# Minibinder swaps against TusC

The target was the sulfurtransferase complex subunit TusC from Oceanospirillales.

Target sequence: MMSEQRILIIVRHPPIGSSWVREALEAALVGAALGQSISLLFMGEGVLALLPDQQTGPLGQKGTGAMIDVLPLYDIEQIHVDQESLERLGLRQEQLNCETRLASPVNLITQHDLVLNF

Starting minibinder: SRMTLDEARQIFADAVKREGGLPASAELDVEAIEIPMLNPGLQLFAFAARFKGKDEVIAEAAILYVEESVEYRLRLRRPGKKVKVFRGRLPQ

Folding the sequences together gives this model.
């Protein structure tokens, strides 16, 4: 009987200037849809992806907010955020545009079988 | 071969009525979008439904086209009822 892998997807890159955040969320949604156990941790500048949508132009990350909104439907209900990263950026958890759980990256990593960094 | 937004909307509307125990004649206002995916072999749609003329969202869903099948997730949030979550997979 094969056990389900516990996959942690870490988002470290900011939502602007690259496709890293979208890549991470796409991997999370596909993995969960295919029956994998997926957890998300936002840390470093990645926590900026959880701020309210600040898109001001025709380009950008409009899809990341929508992707985050559908995560609970894929059983990705606990979005983890690194407290130290929030503090370093001068952010509070209540400023985030979704419900999050504070987590220690080291502690969370030890609870998973596979870690993917984005 | 790609699913259209209208096809995805119909899958969603049918699922809401089936899982919600609603008559086929129920009138729903459906908001639907396609969320761009980097992998061209994938499509993701998101939906919210209300009874016609009402403000309260009664259903939320996502439909993902993956591995040549349609995977859907549906959450029903009708007033006075427990929240129910459903999932299904249909070959294309």
């Amino acid at each position: 009987m094969m056990s389900e892998q516990r996959i942690l997807i870490i988002v470290r890159h900011p939502p602007i200037g690259s496709s890293w955040v979208r890549e991470a969320l796409e991997a999370a949604l596909v993995g969960a849809a295919l029956g994998q156990s997926i957890s998300l941790l936002f840390m470093g500048e990645g926590v900026l992806a959880l701020l309210p949508d600040q898109q001001t132009g025709p380009l950008g990350q409009k899809g990341t907010g929508a992707m985050i909104d559908v995560l609970p439907l894929y059983d990705i209900e606990q979005i983890h955020v690194d407290q130290e990263s929030l503090e370093r950026l001068g952010l509070r958890q209540e400023q985030l545009n979704c419900e999050t759980r504070l987590a220690s990256p080291v502690n969370l990593i030890t609870q998973h079988d596979l870690v993917l960094n984005f | 071969s790609r699913m259209t937004l209208d096809e995805a909307r119909q899958i969603f509307a049918d699922a809401v009525k089936r899982e919600g125990g609603l008559p086929a004649s129920a009138e729903l206002d459906v908001e639907a979008i396609e969320i761009p995916m980097l992998n061209p072999g994938l499509q993701l749609f998101a939906f919210a439904a209300r009874f016609k003329g009402k403000d309260e969202v009664i259903a939320e869903a996502a439909i993902l086209y993956v591995e040549e099948s349609v995977e859907y997730r549906l959450r029903l949030r009708r007033p006075g009822k427990k929240v129910k979550v459903f999932r299904g997979r249909l070959p294309q």

All structures and binding outcomes here came from computational prediction, not measurement.

## Trial 1: I35K+E67F

In the starting binder, the initial reference, I35 rested against target A66 and E67 against target L34. The swaps were predicted to impair binding severely. No reliable pose emerged, perhaps because lysine brought charge to a nonpolar contact.

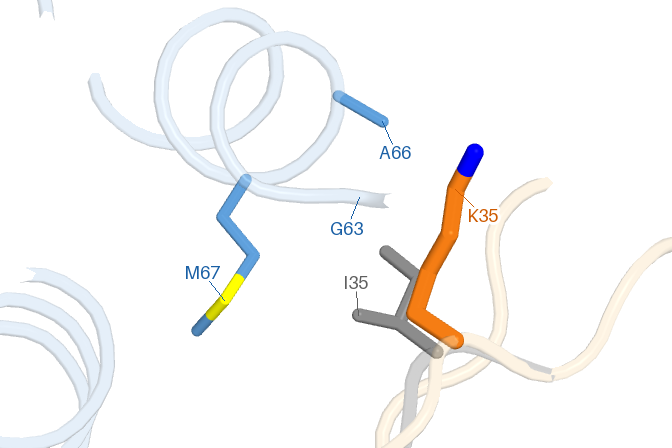
I35K near target G63, A66 and M67, with the old side chain gray, the new one orange and target residues blue. Here and below, any dashes link polar atoms that lie close in one sampled model; some don't hold up in repeat predictions, and the text doesn't count them.

## Trial 2: A62L+R73M

Binder A62 touched target V70 and Y74, while binder R73 engaged target L73 and Y74 and formed a salt bridge with target D75. This pair was predicted to be very harmful. The binder could not be placed confidently; leucine may have been too bulky for position 62.

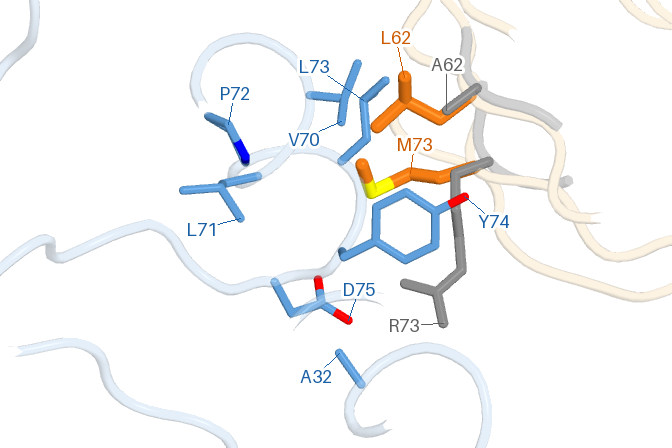
A62L+R73M laid onto the earlier pose, near target V70, L73, Y74 and D75.

## Trial 3: L64Y+E67Q

Binder L64 grazed target L29, V30, A33 and Y74, and binder E67 met target L34. Predicted binding was greatly impaired. No dependable complex formed, possibly because tyrosine crowded those nonpolar neighbors.

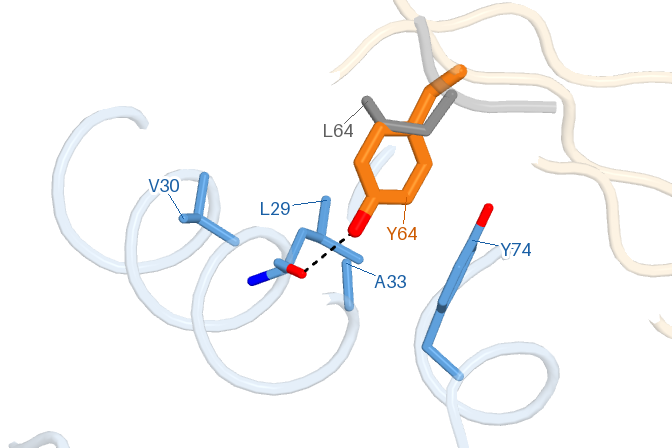
L64Y near target L29, V30, A33 and Y74.

## Trial 4: P36D+L74Q

Binder P36, in a loop, brushed target R22, and binder L74 brushed target L73. The swaps were predicted to be strongly harmful. Binder D36 gained a backbone hydrogen bond to target R22, but Q74 made no lasting contact and binder A62 lost target Y74. Losing proline's rigidity or a strand's leucine may have unsettled the binder.

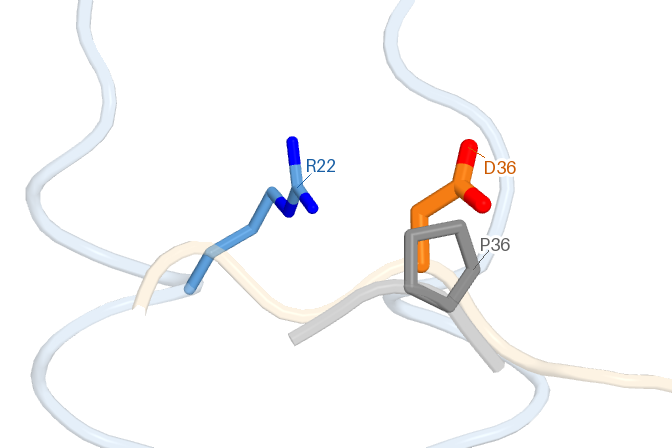
P36D beside target R22.

## Trial 5: R73L+R87K

Both binder arginines formed salt bridges with target D75, and R73 also engaged target L73 and Y74. Replacing them was predicted to improve binding, and this design became the reference. Binder L73 only grazed target A33, and K87 had no steady partner. Binder R75, however, now hydrogen-bonded to the target L73 backbone and lay against target Y74, apparently taking over the role of R73.

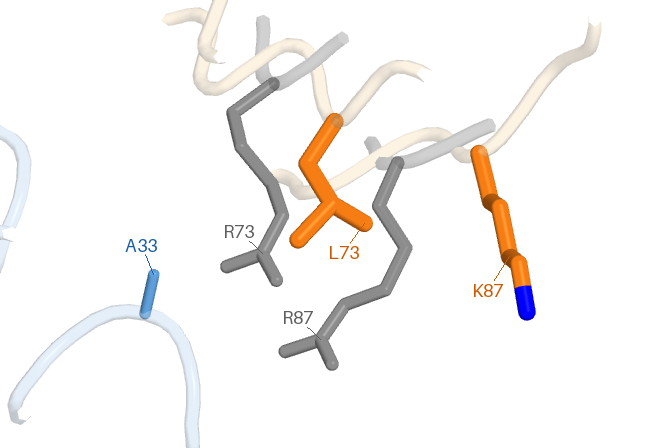
R73L+R87K near target A33, with the old binder laid onto the new pose.

## Trial 6: A62S+E67I

Binder A62 sat against target Y74, while binder E67 no longer had a steady contact. The pair was predicted to be helpful and was carried forward as the reference. Binder S62 kept the contact and added a hydrogen bond to target Y74, whereas I67 stayed disengaged. A small hydroxyl-bearing side chain plausibly suited the tyrosine, though neither swap was tested alone.

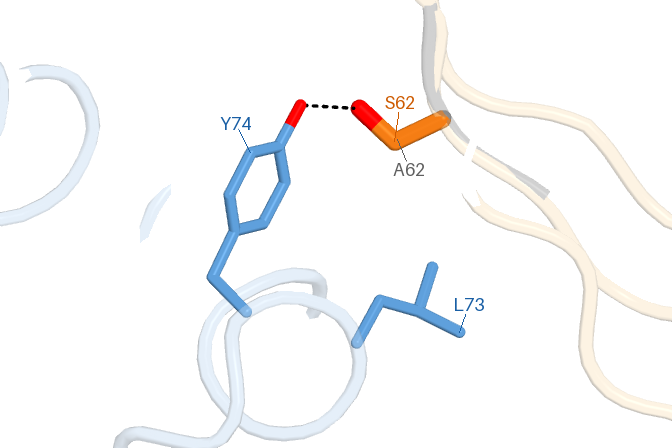
A62S near target L73 and Y74.

## Trial 7: L38K+R77L

Binder L38 leaned on target R22 and E23, with a backbone hydrogen bond to target E26; binder R77 lay against target L73. The swaps were predicted to impair binding sharply. The pose became uncertain. Lysine may have been repelled by target R22, or position 77 may have needed its positive charge.

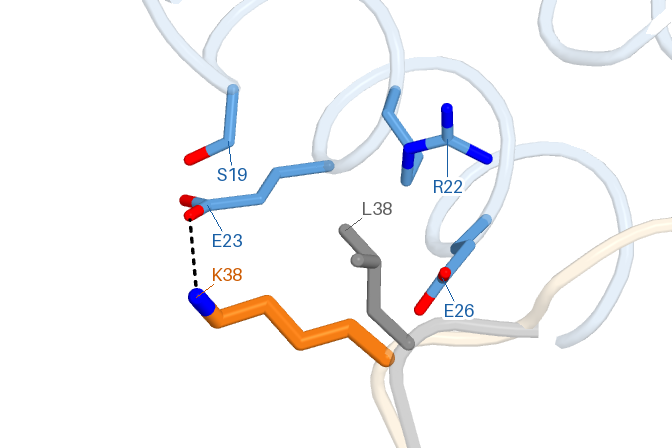
L38K near target S19, R22, E23 and E26.

## Trial 8: L64V+R75Q

Binder L64 lightly contacted target A33 and Y74. Binder R75 engaged target L73 and Y74 and paired with target D75. Together the swaps were predicted to be very harmful. Binder V64 settled against target Y74, but Q75 lost that tyrosine and the salt bridge, hydrogen-bonding instead to the target D69 backbone. Glutamine probably could not replace arginine's reach and charge.

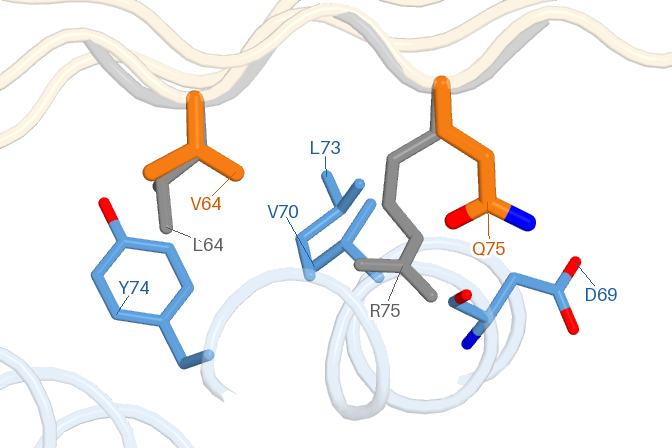
L64V+R75Q near target D69, V70, L73 and Y74, with the old binder laid onto the new pose.

## Trial 9: A61L+R77E

Binder A61 skimmed target L73, which binder R77 contacted more fully. A large impairment of binding was predicted. No credible pose remained; added bulk at 61 or reversed charge at 77, facing a region that includes target D75, could explain it.

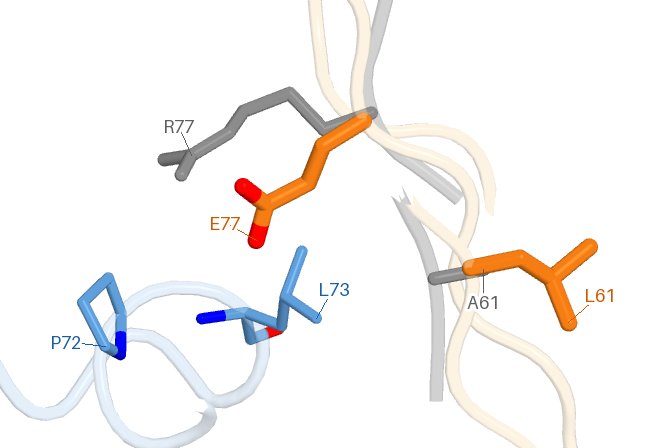
A61L+R77E laid onto the earlier pose, near target P72 and L73.

## Trial 10: A46P+S62Q

Binder A46 grazed target V70, and binder S62 hydrogen-bonded to target Y74. These swaps were predicted to be severely harmful. The complex was not confidently modelled. Proline lacks the backbone NH that strands use for pairing, and glutamine, like leucine earlier, may have overfilled position 62.

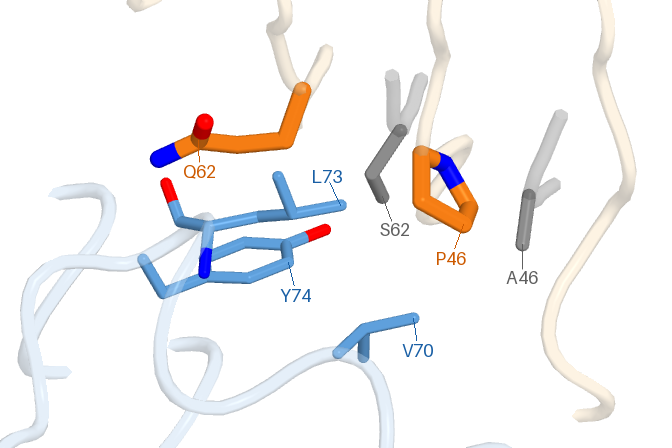
A46P+S62Q near target V70, L73 and Y74.

## Trial 11: L44V+R75L

Binder L44 just reached target L29 and Y74, while binder R75 held target L73, Y74 and D75. Binding was predicted to be badly impaired. No trustworthy pose was found. Valine shortened an already marginal contact, and leucine could supply neither arginine's side-chain hydrogen bonding nor its charge; either loss might have mattered.

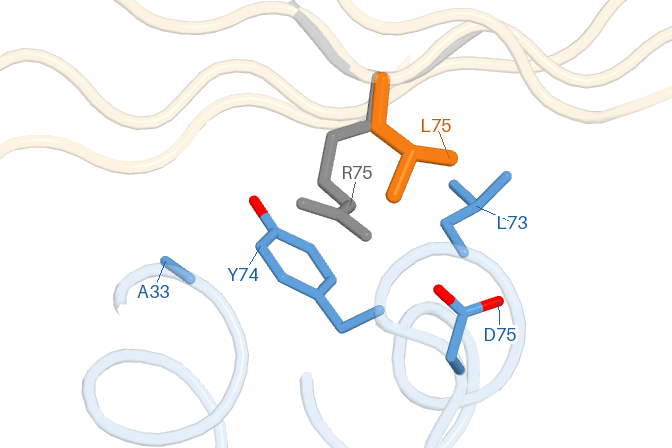
R75L laid onto the earlier pose, near target A33, L73, Y74 and D75.

## Trial 12: I35L+L44F

Binder I35 covered target G63, A66 and M67, and binder L44 brushed target L29 and Y74. The pair was predicted to be highly harmful. Binder L35 lost target G63, while F44 pressed against target L29, V70 and Y74. The contacts alone did not explain so large a drop, though a rigid ring may have fitted poorly.

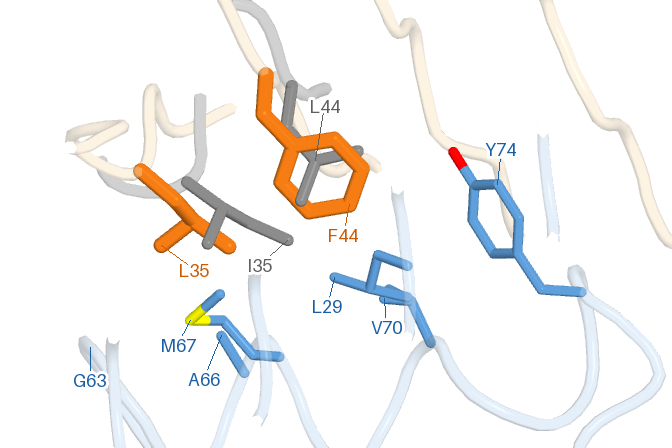
I35L+L44F near target L29, G63, A66, M67, V70 and Y74.

## Trial 13: N39D+R77K

Binder N39 made a backbone hydrogen bond to target E26, and binder R77 rested on target L73. The swaps were predicted to be essentially harmless, and the reference stayed. Binder D39 kept the bond despite the like charge of target E26, and K77 touched target L73 more lightly. Preserving the backbone bond and the positive charge may have sufficed.

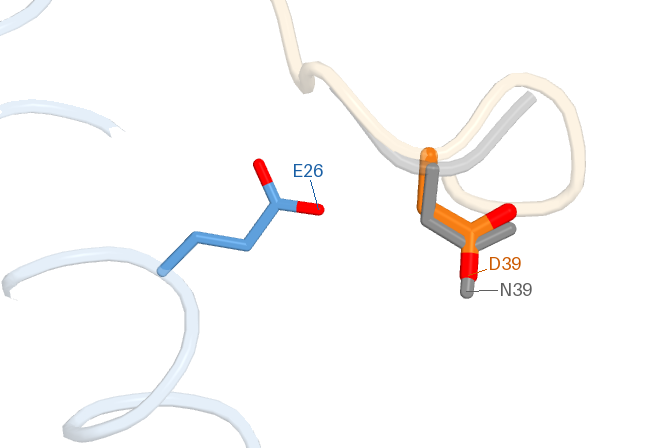
N39D beside target E26.

## Trial 14: L73R+R77H

Binder L73 grazed target A33, and binder R77 contacted target L73. This combination was predicted to impair binding. Binder R73 and H77 hydrogen-bonded to the backbones of target A33 and L73, respectively, but binder V83 lost target L73. That loss, or histidine's weaker charge, may have outweighed the new bonds.

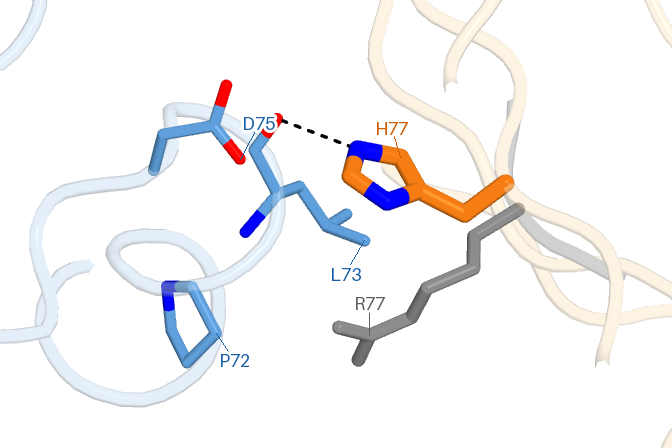
R77H near target P72, L73 and D75.

## Trial 15: I63F+R77I

Binder I63 skimmed target Y74, and binder R77 lay along target L73. The predicted effect was very harmful. No convincing pose appeared, which fitted a preference for positive charge at 77, although phenylalanine could also have disturbed the binder's fold.

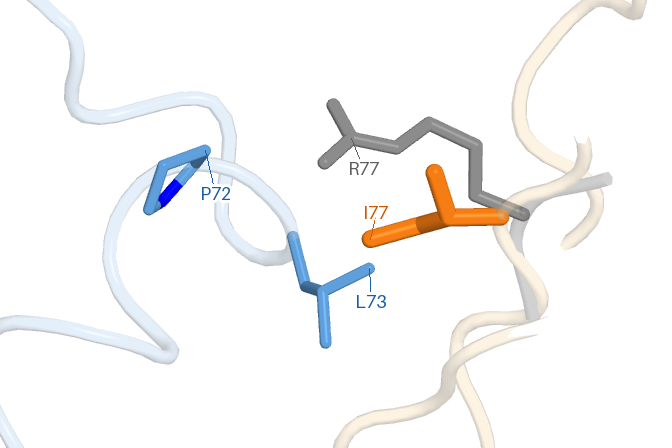
R77I laid onto the earlier pose, near target P72 and L73.

## Trial 16: M37N+A61W

Binder M37 lay against target E26, and binder A61 had slight contact with target L73. The swaps were predicted to impair binding greatly. The binder's placement became unreliable. Asparagine offered less nonpolar surface, and tryptophan, like leucine before it, may have been too large for position 61.

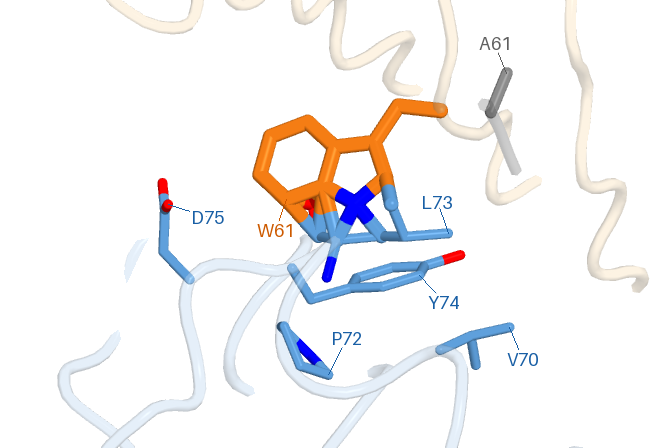
A61W near target V70, P72, L73, Y74 and D75.

## Trial 17: L44M+L73Q

Binder L44 made only glancing contact with target L29 and Y74, as binder L73 did with target A33. The swaps were predicted to improve binding, giving a new reference. Binder M44 nestled against target L29 and Y74, Q73 hydrogen-bonded to the target A33 backbone, and binder I35 gained target V70. Flexible methionine may have fitted where valine was short and phenylalanine bulky, though glutamine could share the credit.

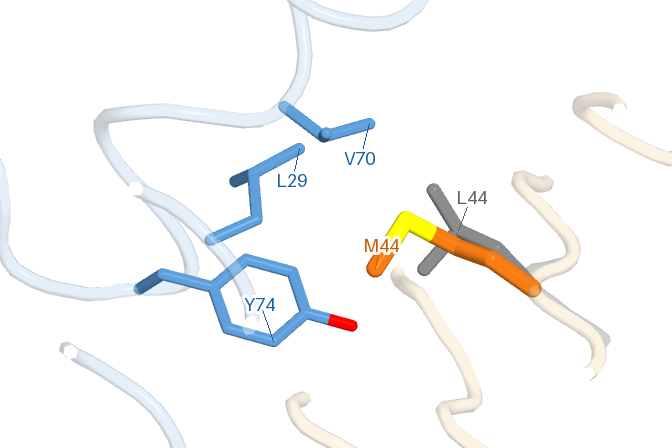
L44M near target L29, V70 and Y74.

## Trial 18: Q73Y+V83S

Binder Q73 hydrogen-bonded to the target A33 backbone, and binder V83 rested on target L73. Swapping both was predicted to be very harmful. Binder Y73 traded that bond for contact with target L34, S83 only grazed target L73 and D75, and binder M44 lost target Y74. Weaker nonpolar packing around target L73 and Y74 probably contributed.

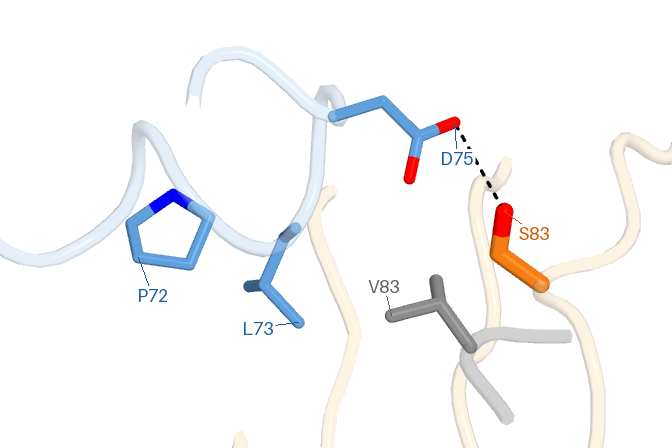
V83S near target P72, L73 and D75.

## Trial 19: I35V+E60L

Binder I35 spanned target A66, M67 and V70, while binder E60 brushed target L73. Predicted binding was impaired. Binder V35 retained only target M67, and L60 made merely light contacts. Despite new contact with target P58, the binder lost its Q73 hydrogen bond and R75 salt bridge, suggesting a shifted pose.

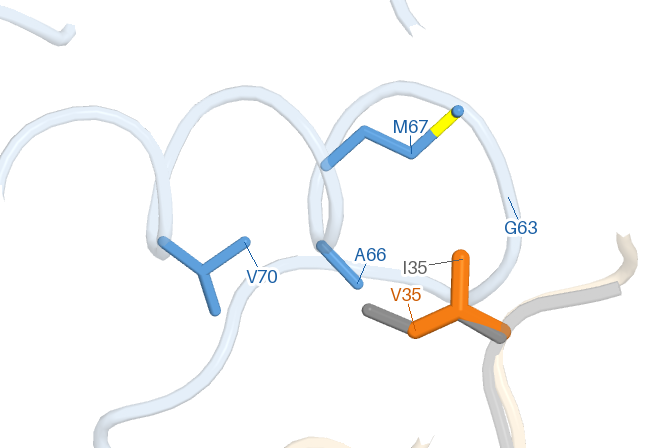
I35V near target G63, A66, M67 and V70.

## The final design: L44M+A62S+E67I+R73Q+R87K

The best design came from trial 17 and retained the gains of trials 5 and 6. It was predicted to bind far better than the start, with a confidently modelled interface.

Final sequence: SRMTLDEARQIFADAVKREGGLPASAELDVEAIEIPMLNPGLQMFAFAARFKGKDEVIAEASILYVIESVEYQLRLRRPGKKVKVFKGRLPQ

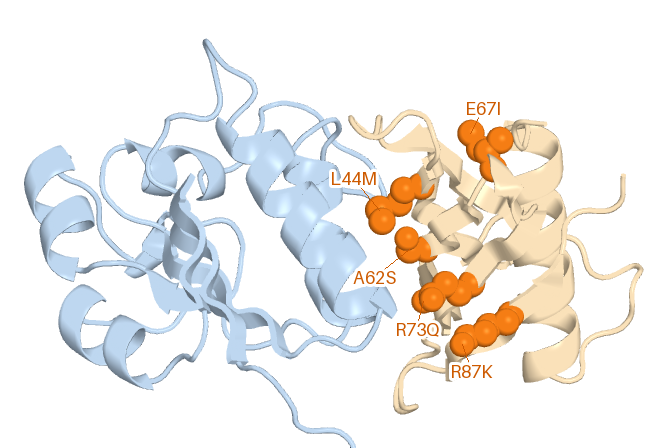
The final complex, with the target pale blue, the binder pale orange and changed side chains as orange spheres.

## What the target wants

The predictions favored a binder sheet fitted closely against the target's helices, centered on target L73 and Y74. There they preferred flexible, nonpolar methionine at binder 44, a small hydrogen-bonding serine at 62, valine at 83, and arginine at 75, reaching target D75. Nearby, they favored arginine or lysine at binder 77 and glutamine at 73 for the target A33 backbone.

Isoleucine at binder 35 suited the nonpolar patch of target A66, M67 and V70, with binder E31 and I33 extending the interface to target L59. The binder's M37, L38 and N39 loop held target E26, partly through backbone hydrogen bonds.

The predictions disfavored bulk at binder 61 and 62, aromatic rings at 44, 64 and 73, proline at strand position 46, replacement of I35 or L64, and loss of positive charge at 75 or 77. Because every swap came paired with another, these preferences remained inferences.